# An antibody against a nematode thyroglobulin type-1 domain

Picture an arginine on a loop just past a short strand, with an antibody's light and heavy chains both reaching toward it. It belongs to our target, a thyroglobulin type-1 domain-containing protein from an unclassified Panagrolaimus. Every complex here is a model, and every binding outcome is a prediction drawn from such models.

The target: MLSKSSFSECLRARQLALIREESYIPECRATGTFQPMQCDRYNGSCFCVDELTGIPFSGTASGPGSPLPLCGLKSLFTCEKLPSKIFCEVDGTIAQKTERWYRRGDHCAMYLHDYCAQQSHIPPIPLRTKSDCQRFCLPPTR

The starting antibody Fv: VH: EVQLQESGPGLVKPGGSLSLSCAASGFDFELTLMSWVRQTPERGLEWVAYIYGNNKTHYAPSTVKGRFTVSRDNAKNTLYLQMNSLTSEDTAVYYCAADPYDGAYVFAYWGQGTLVTVSS VL: DIQMTQSPASLSASVGDRVTITCRASENVYHFLAWYQQKPGKSPKLLVYNGNNLAEGVPSRFSGSGSGTDFSLTISSLQPEDFATYYCQHARVRPQTFGSGTKLEIK

A model of the two together, with the target as the first chain:
């Protein structure tokens, strides 16, 4: 049987943040996992995190006065390659190519995503780094 | 189950001293910020002090003058408040409080409170 | 220090009523506001933290709203056990301070 005491990563991160008087103090569940939405006390911005690791999902930050981010895992990020597009729907400009990552089998692969700045916060959000894809889309390495 | 219980009530004359304790259970005490809050009918709820698991401390400005000392014993899961040079304005119900999981610098769990009376 | 101003100071209502209590901070506290319920002879109980997050075990008839300086606690359908005093508290910076309370009484 697994001991639940090994799931105290959030509580230790929380204690360190409190001791250091950081502006961001992790919010935890009683199980020791991270709450999906986290907020920075300095400016009141909020962002989504991996519930197991506490690592922020890039591009989820919502500034003060903006609606809070929706941090449902399946409705926020995609591990799939997003469809191509030529034009941005909001302003009709040509979408720009940028590197994004998706899960292909048991590893992450890069692709050129058609990026539109005014739509970049609308889920599903593609993963911006290989590291985020490996953490979010793949099981933990041994 | 989180449980906090303060020591019993105290009566002390002005200028006197009193030591409070709070027994804690049901959470990882060493990882948790522990706090003292007091309450009077006239002034309501006031944060008094808090202490981190590594014994770093902060005090409300009224206690900055060295009258109060918060401490903890992580081996005994016990929080303490030493109060010296007491005045009638220190008469209050004193609560220990814990913030183990969420809502930084909120008071998620409370003891039942203990009355401290400072009068001649 | 950030001052917390609650209104009203007291309020009479009937079971089943919708009740709203307000709290204003003297400075921006973003979402970092908590609400507590206290019954006579009892310690406070956390109801809401971070503006709108319900604490564990709190009935869904309670809701918090607001950000910045203006906050509200709403009870959608008042129950007999809800007659108590309610306090707000900011959690942004030291010293964390409380409002003076709103006493909710049965009409």
């Amino acid at each position: 049987m697994l001991s639940k005491s090994s799931f105290s990563e959030c509580l230790r991160a929380r204690q360190l943040a409190l001791i250091r008087e950081e502006s961001y103090i992790p919010e935890c569940r009683a199980t020791g996992t991270f709450q999906p939405m986290q907020c920075d006390r300095y400016n009141g911005s909020c962002f989504c995190v991996d519930e197991l690791t506490g690592i922020p999902f890039s591009g989820t930050a919502s500034g003060p006065g903006s609606p809070l981010p929706l941090c449902g895992l399946k409705s926020l990020f995609t591990c799939e390659k997003l469809p191509s597009k030529i034009f941005c729907e909001v302003d009709g400009t040509i979408a720009q190519k940028t590197e994004r990552w998706y899960r292909r089998g048991d590893h992450c692969a890069m692709y050129l995503h058609d990026y539109c700045a005014q739509q970049s916060h609308i889920p599903p959000i593609p993963l911006r780094t290989k590291s985020d894809c490996q953490r979010f889309c793949l099981p933990p390495t041994r | 189950e989180v449980q906090l219980q303060e020591s019993g009530p105290g009566l002390v004359k002005p200028g006197g001293s009193l030591s409070l304790s709070c027994a804690a259970s049901g959470f990882d005490f060493e990882l948790t910020l522990m706090s003292w809050v007091r309450q009077t009918p006239e002034r309501g709820l006031e944060w008094v002090a808090y202490i981190y698991g590594n014994n770093k401390t902060h005090y409300a400005p009224s206690t900055v003058k060295g009258r109060f000392t918060v401490s903890r014993d992580n081996a005994k899961n016990t929080l303490y408040l030493q109060m010296n040079s007491l005045t009638s304005e220190d008469t209050a119900v004193y609560y220990c409080a814990a913030d183990p999981y969420d809502g930084a610098y909120v008071f998620a769990y409370w003891g039942q409170g203990t009355l401290v009376t400072v009068s001649s | 220090d950030i001052q917390m101003t609650q209104s009203p100071a007291s309020l009479s209502a009937s079971v089943g009523d919708r009740v709203t209590i307000t709290c204003r901070a003297s400075e921006n506290v973003y979402h970092f506001l908590a609400w507590y319920q206290q019954k006579p002879g009892k310690s406070p109980k956390l109801l809401v933290y971070n503006g709108n997050n319900l604490a564990e075990g709190v009935p869904s008839r309670f809701s918090g709203s607001g950000s910045g300086t203006d906050f509200s606690l709403t009870i959608s359908s008042l129950q007999p056990e809800d007659f108590a005093t309610y306090y707000c508290q900011h959690a942004r910076v030291r010293p964390q301070t409380f409002g003076s309370g709103t006493k909710l009484e049965i009409k």

H: and L: mark the heavy and light chains, each numbered sequentially, while target residues carry no prefix. Our arginine is R41, and the site also takes in a helix bearing R14, L18 and I19 and a loop bearing E21 and E27. We compare each mutant with the working design, the best so far.

## H to K at position H:58

This CDR-H2 histidine hydrogen-bonds to E21. With lysine, predicted affinity decreases, and we keep the histidine. No reliable pose emerges, but a flexible lysine may hold that bond less well despite its favorable charge.

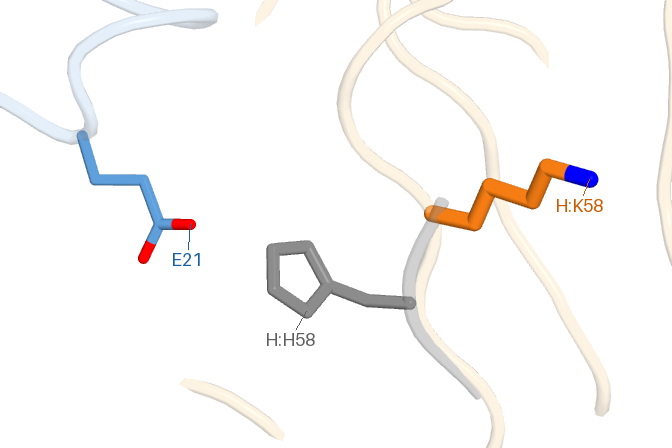
Lysine at H:58 is overlaid on the earlier pose near E21, with the old side chain gray, the new one orange and target residues blue. Only one of the repeated predictions is pictured each time, with dashes for its possible hydrogen bonds; the discussion ignores those that don't recur across predictions.

## E to D at position H:30

In CDR-H1, this glutamate bonds to Q15 through its backbone. The aspartate mutant scores above the start and becomes the working design. The shorter acid keeps the same bond, so the contacts leave the gain unexplained.

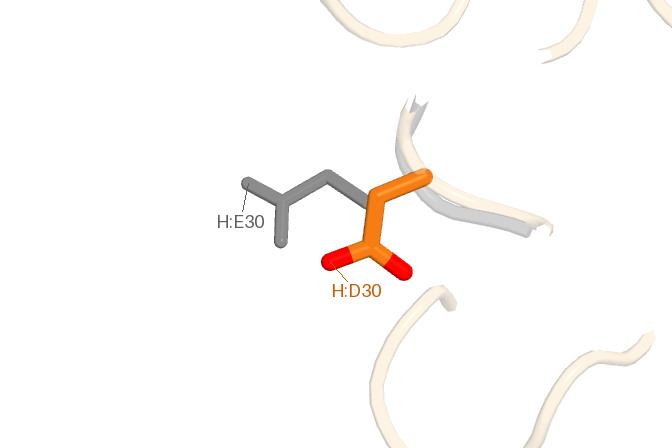
Aspartate replaces glutamate at H:30, with no target residue near enough to draw.

## N to Q at position L:50

This CDR-L2 asparagine hydrogen-bonds to E27. Lengthen it to glutamine and predicted affinity decreases sharply, so asparagine stays. The pose is uncertain; perhaps the extra carbon pushes the amide past its partner.

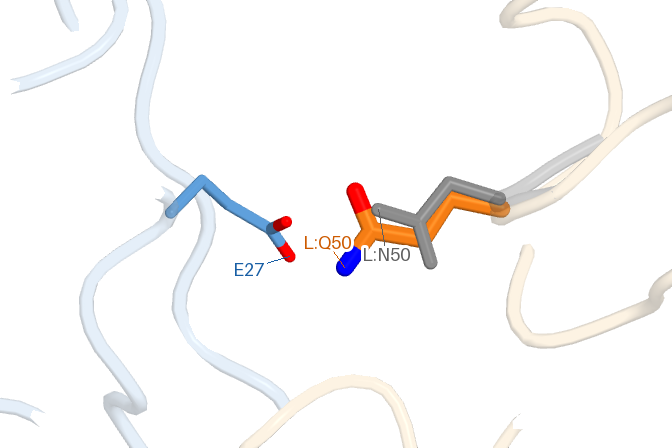
Glutamine at L:50 is overlaid on the earlier pose beside E27.

## H to K at position H:58, G to S at position H:103

The histidine bonds to E21, and the CDR-H3 glycine's backbone to E27. The pair scores far below the working design and is dropped. With no trustworthy pose, we can suspect the lysine, already unfavorable alone, but cannot apportion the loss.

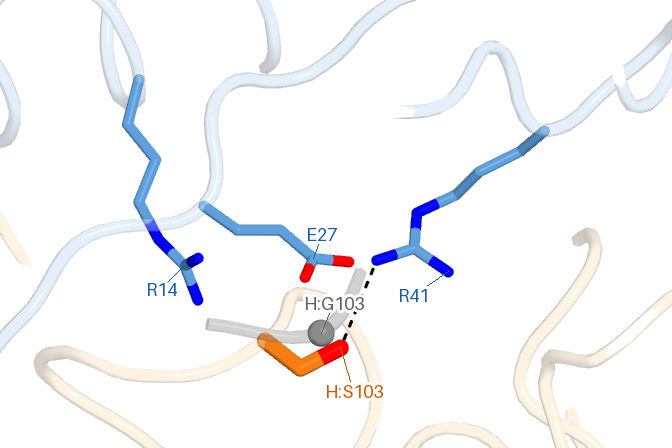
Serine at H:103 is shown with R14, E27 and R41.

## Y to F at position L:30

This CDR-L1 tyrosine lies against Y42, N43 and G44 and hydrogen-bonds to the Y42 backbone. Predicted affinity decreases with phenylalanine, and we set the mutant aside. Its placement is unresolved, though the missing hydroxyl may matter in these surroundings.

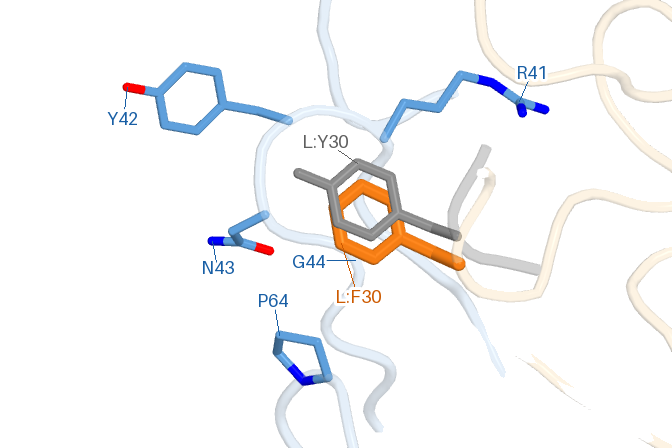
Phenylalanine at L:30 is shown with R41 through G44 and P64.

## D to P at position H:28, Y to F at position L:30, H to R at position L:31

The aspartate grazes K4, the tyrosine holds the Y42 loop, and the histidine rests on C39, G44 and C46. Together, the replacements bring a large increase in predicted affinity, and all three carry forward.

Proline brushes L11, phenylalanine covers N43, G44 and P64, and arginine skims M37, C39, C46 and L68. H:L31 loses its contact with Q15. These contacts hardly explain the gain. Since phenylalanine alone was unfavorable, its companions presumably matter, perhaps with proline stiffening CDR-H1.

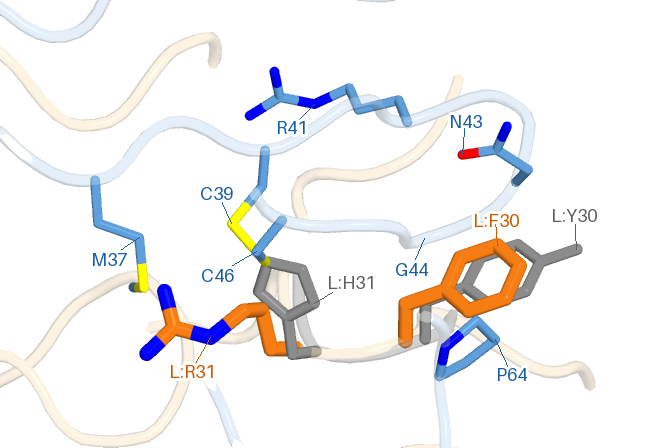
Phenylalanine at L:30 and arginine at L:31 appear with target residues including C39, N43, G44 and P64.

## L to E at position H:33, F to L at position L:32

The leucine meets L18 on the helix, while the phenylalanine lies across C39, D40 and R41. This mutant scores far below the working design, which stands. We get no dependable pose. A charge against greasy L18 could be costly, as could losing the flat ring.

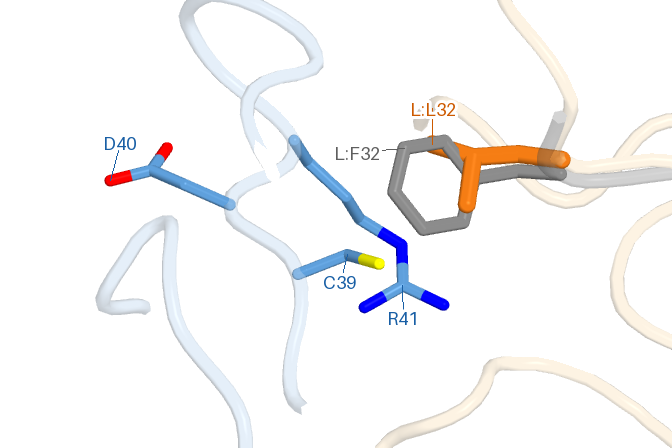
Leucine at L:32 is overlaid on the earlier pose with C39, D40 and R41.

## L to F at position H:31, F to K at position L:32

Here the leucine touches L11, and the phenylalanine covers C39 through R41. Predicted affinity decreases steeply, and neither replacement is kept. The model settles on no arrangement, but lysine might repel R41, and the new ring might crowd the helix.

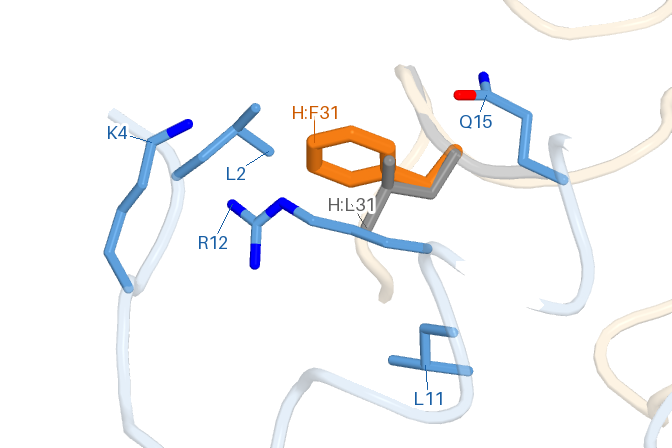
Phenylalanine at H:31 is overlaid on the earlier pose with L2, K4, L11, R12 and Q15.

## K to M at position H:56, F to I at position L:32

This lysine touches I19 and E21, bonding to the backbone of the first and forming a salt bridge with the second. The phenylalanine sits on C39 through R41. The mutant scores far below the working design and is discarded. Its geometry is unclear, though methionine cannot form that bridge and branched isoleucine mimics a ring poorly.

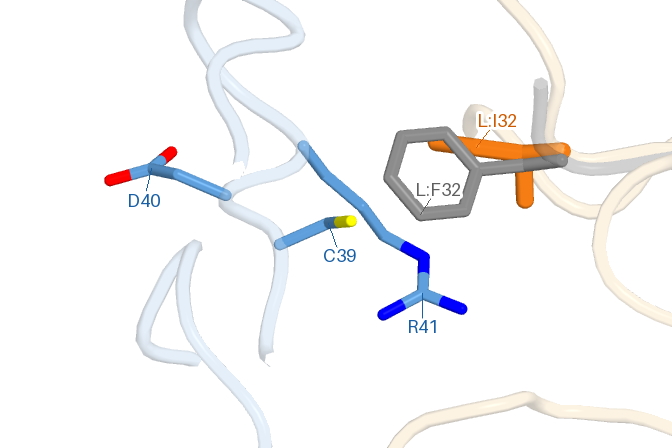
Isoleucine at L:32 is overlaid on the earlier pose with C39, D40 and R41.

## D to V at position H:102, Y to L at position H:105

In CDR-H3, the aspartate bonds to Q35 but presses against like-charged E27, and the tyrosine contacts L18. Predicted affinity is essentially unchanged, so we stay put.

Valine only grazes R14, E27, C28 and Q35, and leucine finds no steady partner. H:Y52 and H:G53 gain bonds to the helix, while H:K56 loses its packing on E21 and L:R94 its salt bridge there. Relief from repulsion may be offset by the losses.

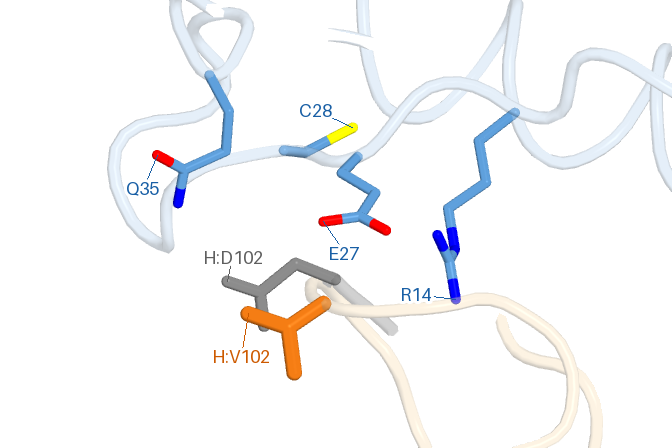
Valine at H:102 is shown with R14, E27, C28 and Q35.

## Y to F at position H:52, K to L at position H:56, F to W at position L:30

The tyrosine rests on L18 and I19, the lysine holds I19 and E21, and the phenylalanine covers N43, G44 and P64. We see a large decrease in predicted affinity and keep none of the three.

H:F52 preserves the packing, and L:W30 adds contact and a hydrogen bond with Y42. H:L56, however, just brushes I19. The lost lysine bonds are a plausible cause, though not an isolated one.

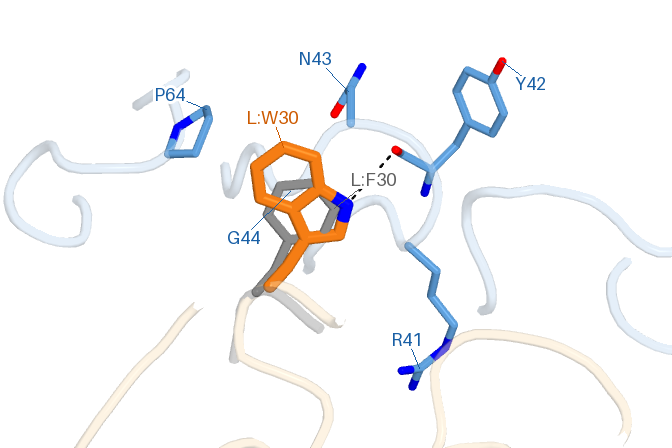
Tryptophan at L:30 is shown with R41 through G44 and P64.

## A to Y at position H:104, F to Y at position L:32

The alanine touches I25 and bonds to R41 through its backbone, while the phenylalanine spans C39 through R41. The two tyrosines score far below the working design, and both go.

H:Y104 reaches R14, L18, I25 and R41, but L:Y32 retains only R41. New bonds form elsewhere, yet the H:H58 bond to E21 and the H:D99 salt bridge to R14 vanish. Added bulk may be shifting the whole interface.

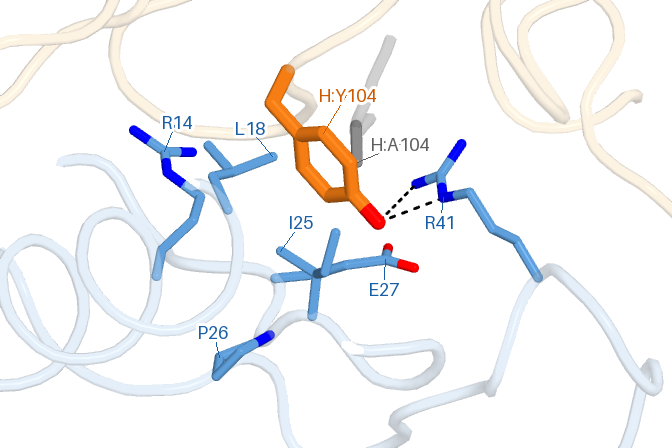
Tyrosine at H:104 is shown with target residues including R14, L18, I25 and R41.

## F to Q at position L:32

Now the ring over C39, D40 and R41 is replaced alone. Predicted affinity decreases greatly, and phenylalanine stays. No convincing pose results, but this mutant isolates the position. With the earlier replacements, it suggests a preference for a flat, nonpolar ring.

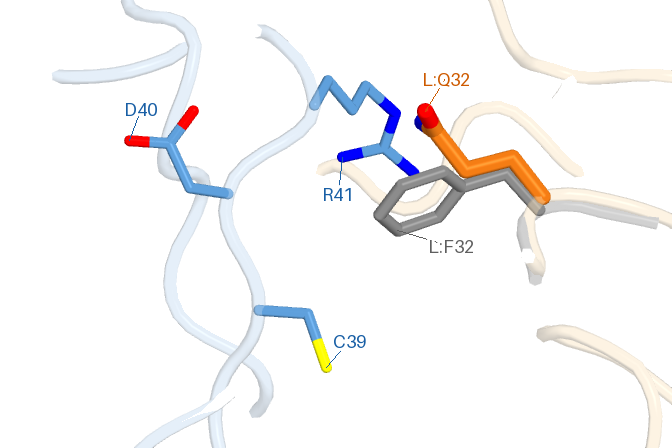
Glutamine at L:32 is overlaid on the earlier pose with C39, D40 and R41.

## G to S at position H:103

The glycine's backbone bonds to E27. Serine alone scores about level with the working design and is not adopted. Its backbone bonds to R14, as does that of H:P100, while H:D102 leaves E27 and Q35. The loop seems to trade comparable contacts.

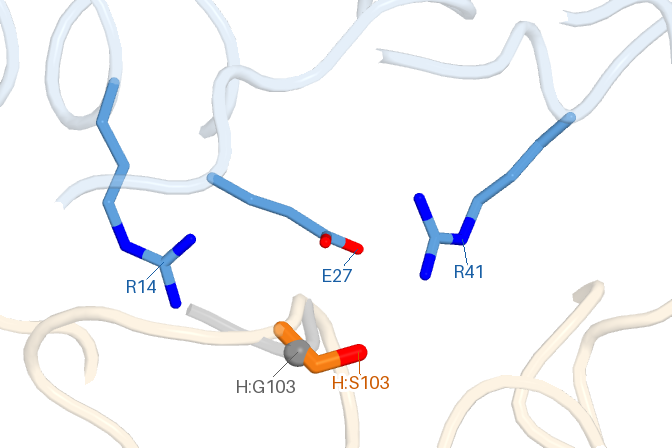
The single replacement by serine at H:103 is shown with R14, E27 and R41.

## D to M at position H:102, G to S at position H:103

The aspartate bonds to Q35 and crowds E27, to which the glycine's backbone bonds. Predicted affinity increases, and both replacements enter the working design.

The methionine backbone bonds to R14, and serine now bonds to R41. H:Y105 gains I25, while H:Y101 loses R29. Serine alone was neutral, so methionine appears to contribute, perhaps by removing repulsion and letting the loop resettle. The neutral valine mutant cautions that removing the charge may not suffice.

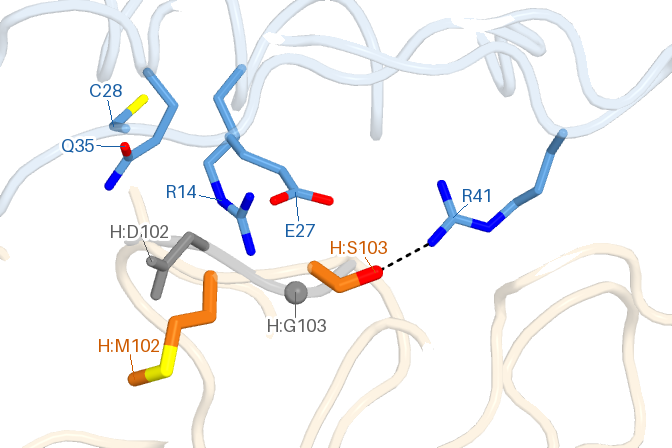
Methionine at H:102 and serine at H:103 are shown with R14, E27, C28, Q35 and R41.

## What this target wants

That mutant is the best overall, carrying H:P28, H:D30, H:M102, H:S103, L:F30 and L:R31. Its predicted affinity is far above the start's, with moderate confidence in the modeled interface.

The final design: VH: EVQLQESGPGLVKPGGSLSLSCAASGFPFDLTLMSWVRQTPERGLEWVAYIYGNNKTHYAPSTVKGRFTVSRDNAKNTLYLQMNSLTSEDTAVYYCAADPYMSAYVFAYWGQGTLVTVSS VL: DIQMTQSPASLSASVGDRVTITCRASENVFRFLAWYQQKPGKSPKLLVYNGNNLAEGVPSRFSGSGSGTDFSLTISSLQPEDFATYYCQHARVRPQTFGSGTKLEIK

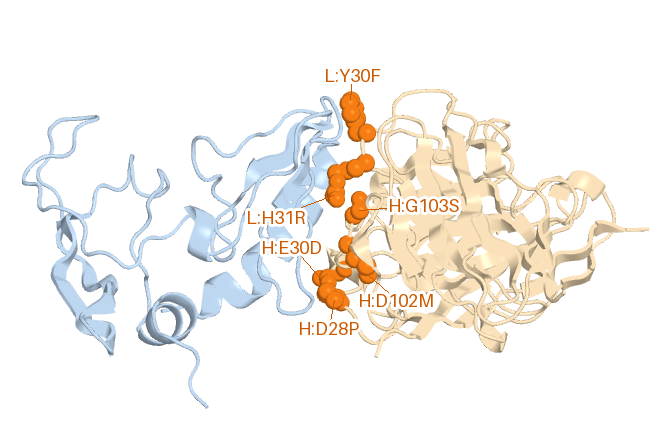
The whole final complex shows the target in pale blue, the binder in pale orange and the changed side chains as orange spheres.

The predictions favor surrounding R41, with phenylalanine at L:32 against it and hydrogen bonds from H:S103, H:A104, L:A91 and L:R92. R14 takes a salt bridge from H:D99 and backbone bonds from H:100 through H:102. E21 is met by H:K56, H:H58 and L:R94, and E27 by the short amide of L:N50. Hydrophobic faces from H:L33, H:Y52 and H:Y105 cover the helix around L18, while L:F30 covers N43 and G44 in its new surroundings.

The models argue against replacing L:F32, lengthening L:N50 or putting lysine at H:58. More tentatively, because these changes come in groups, they disfavor losing the charge at H:56, adding one at H:33, enlarging H:104 or keeping an acid at H:102 beside E27.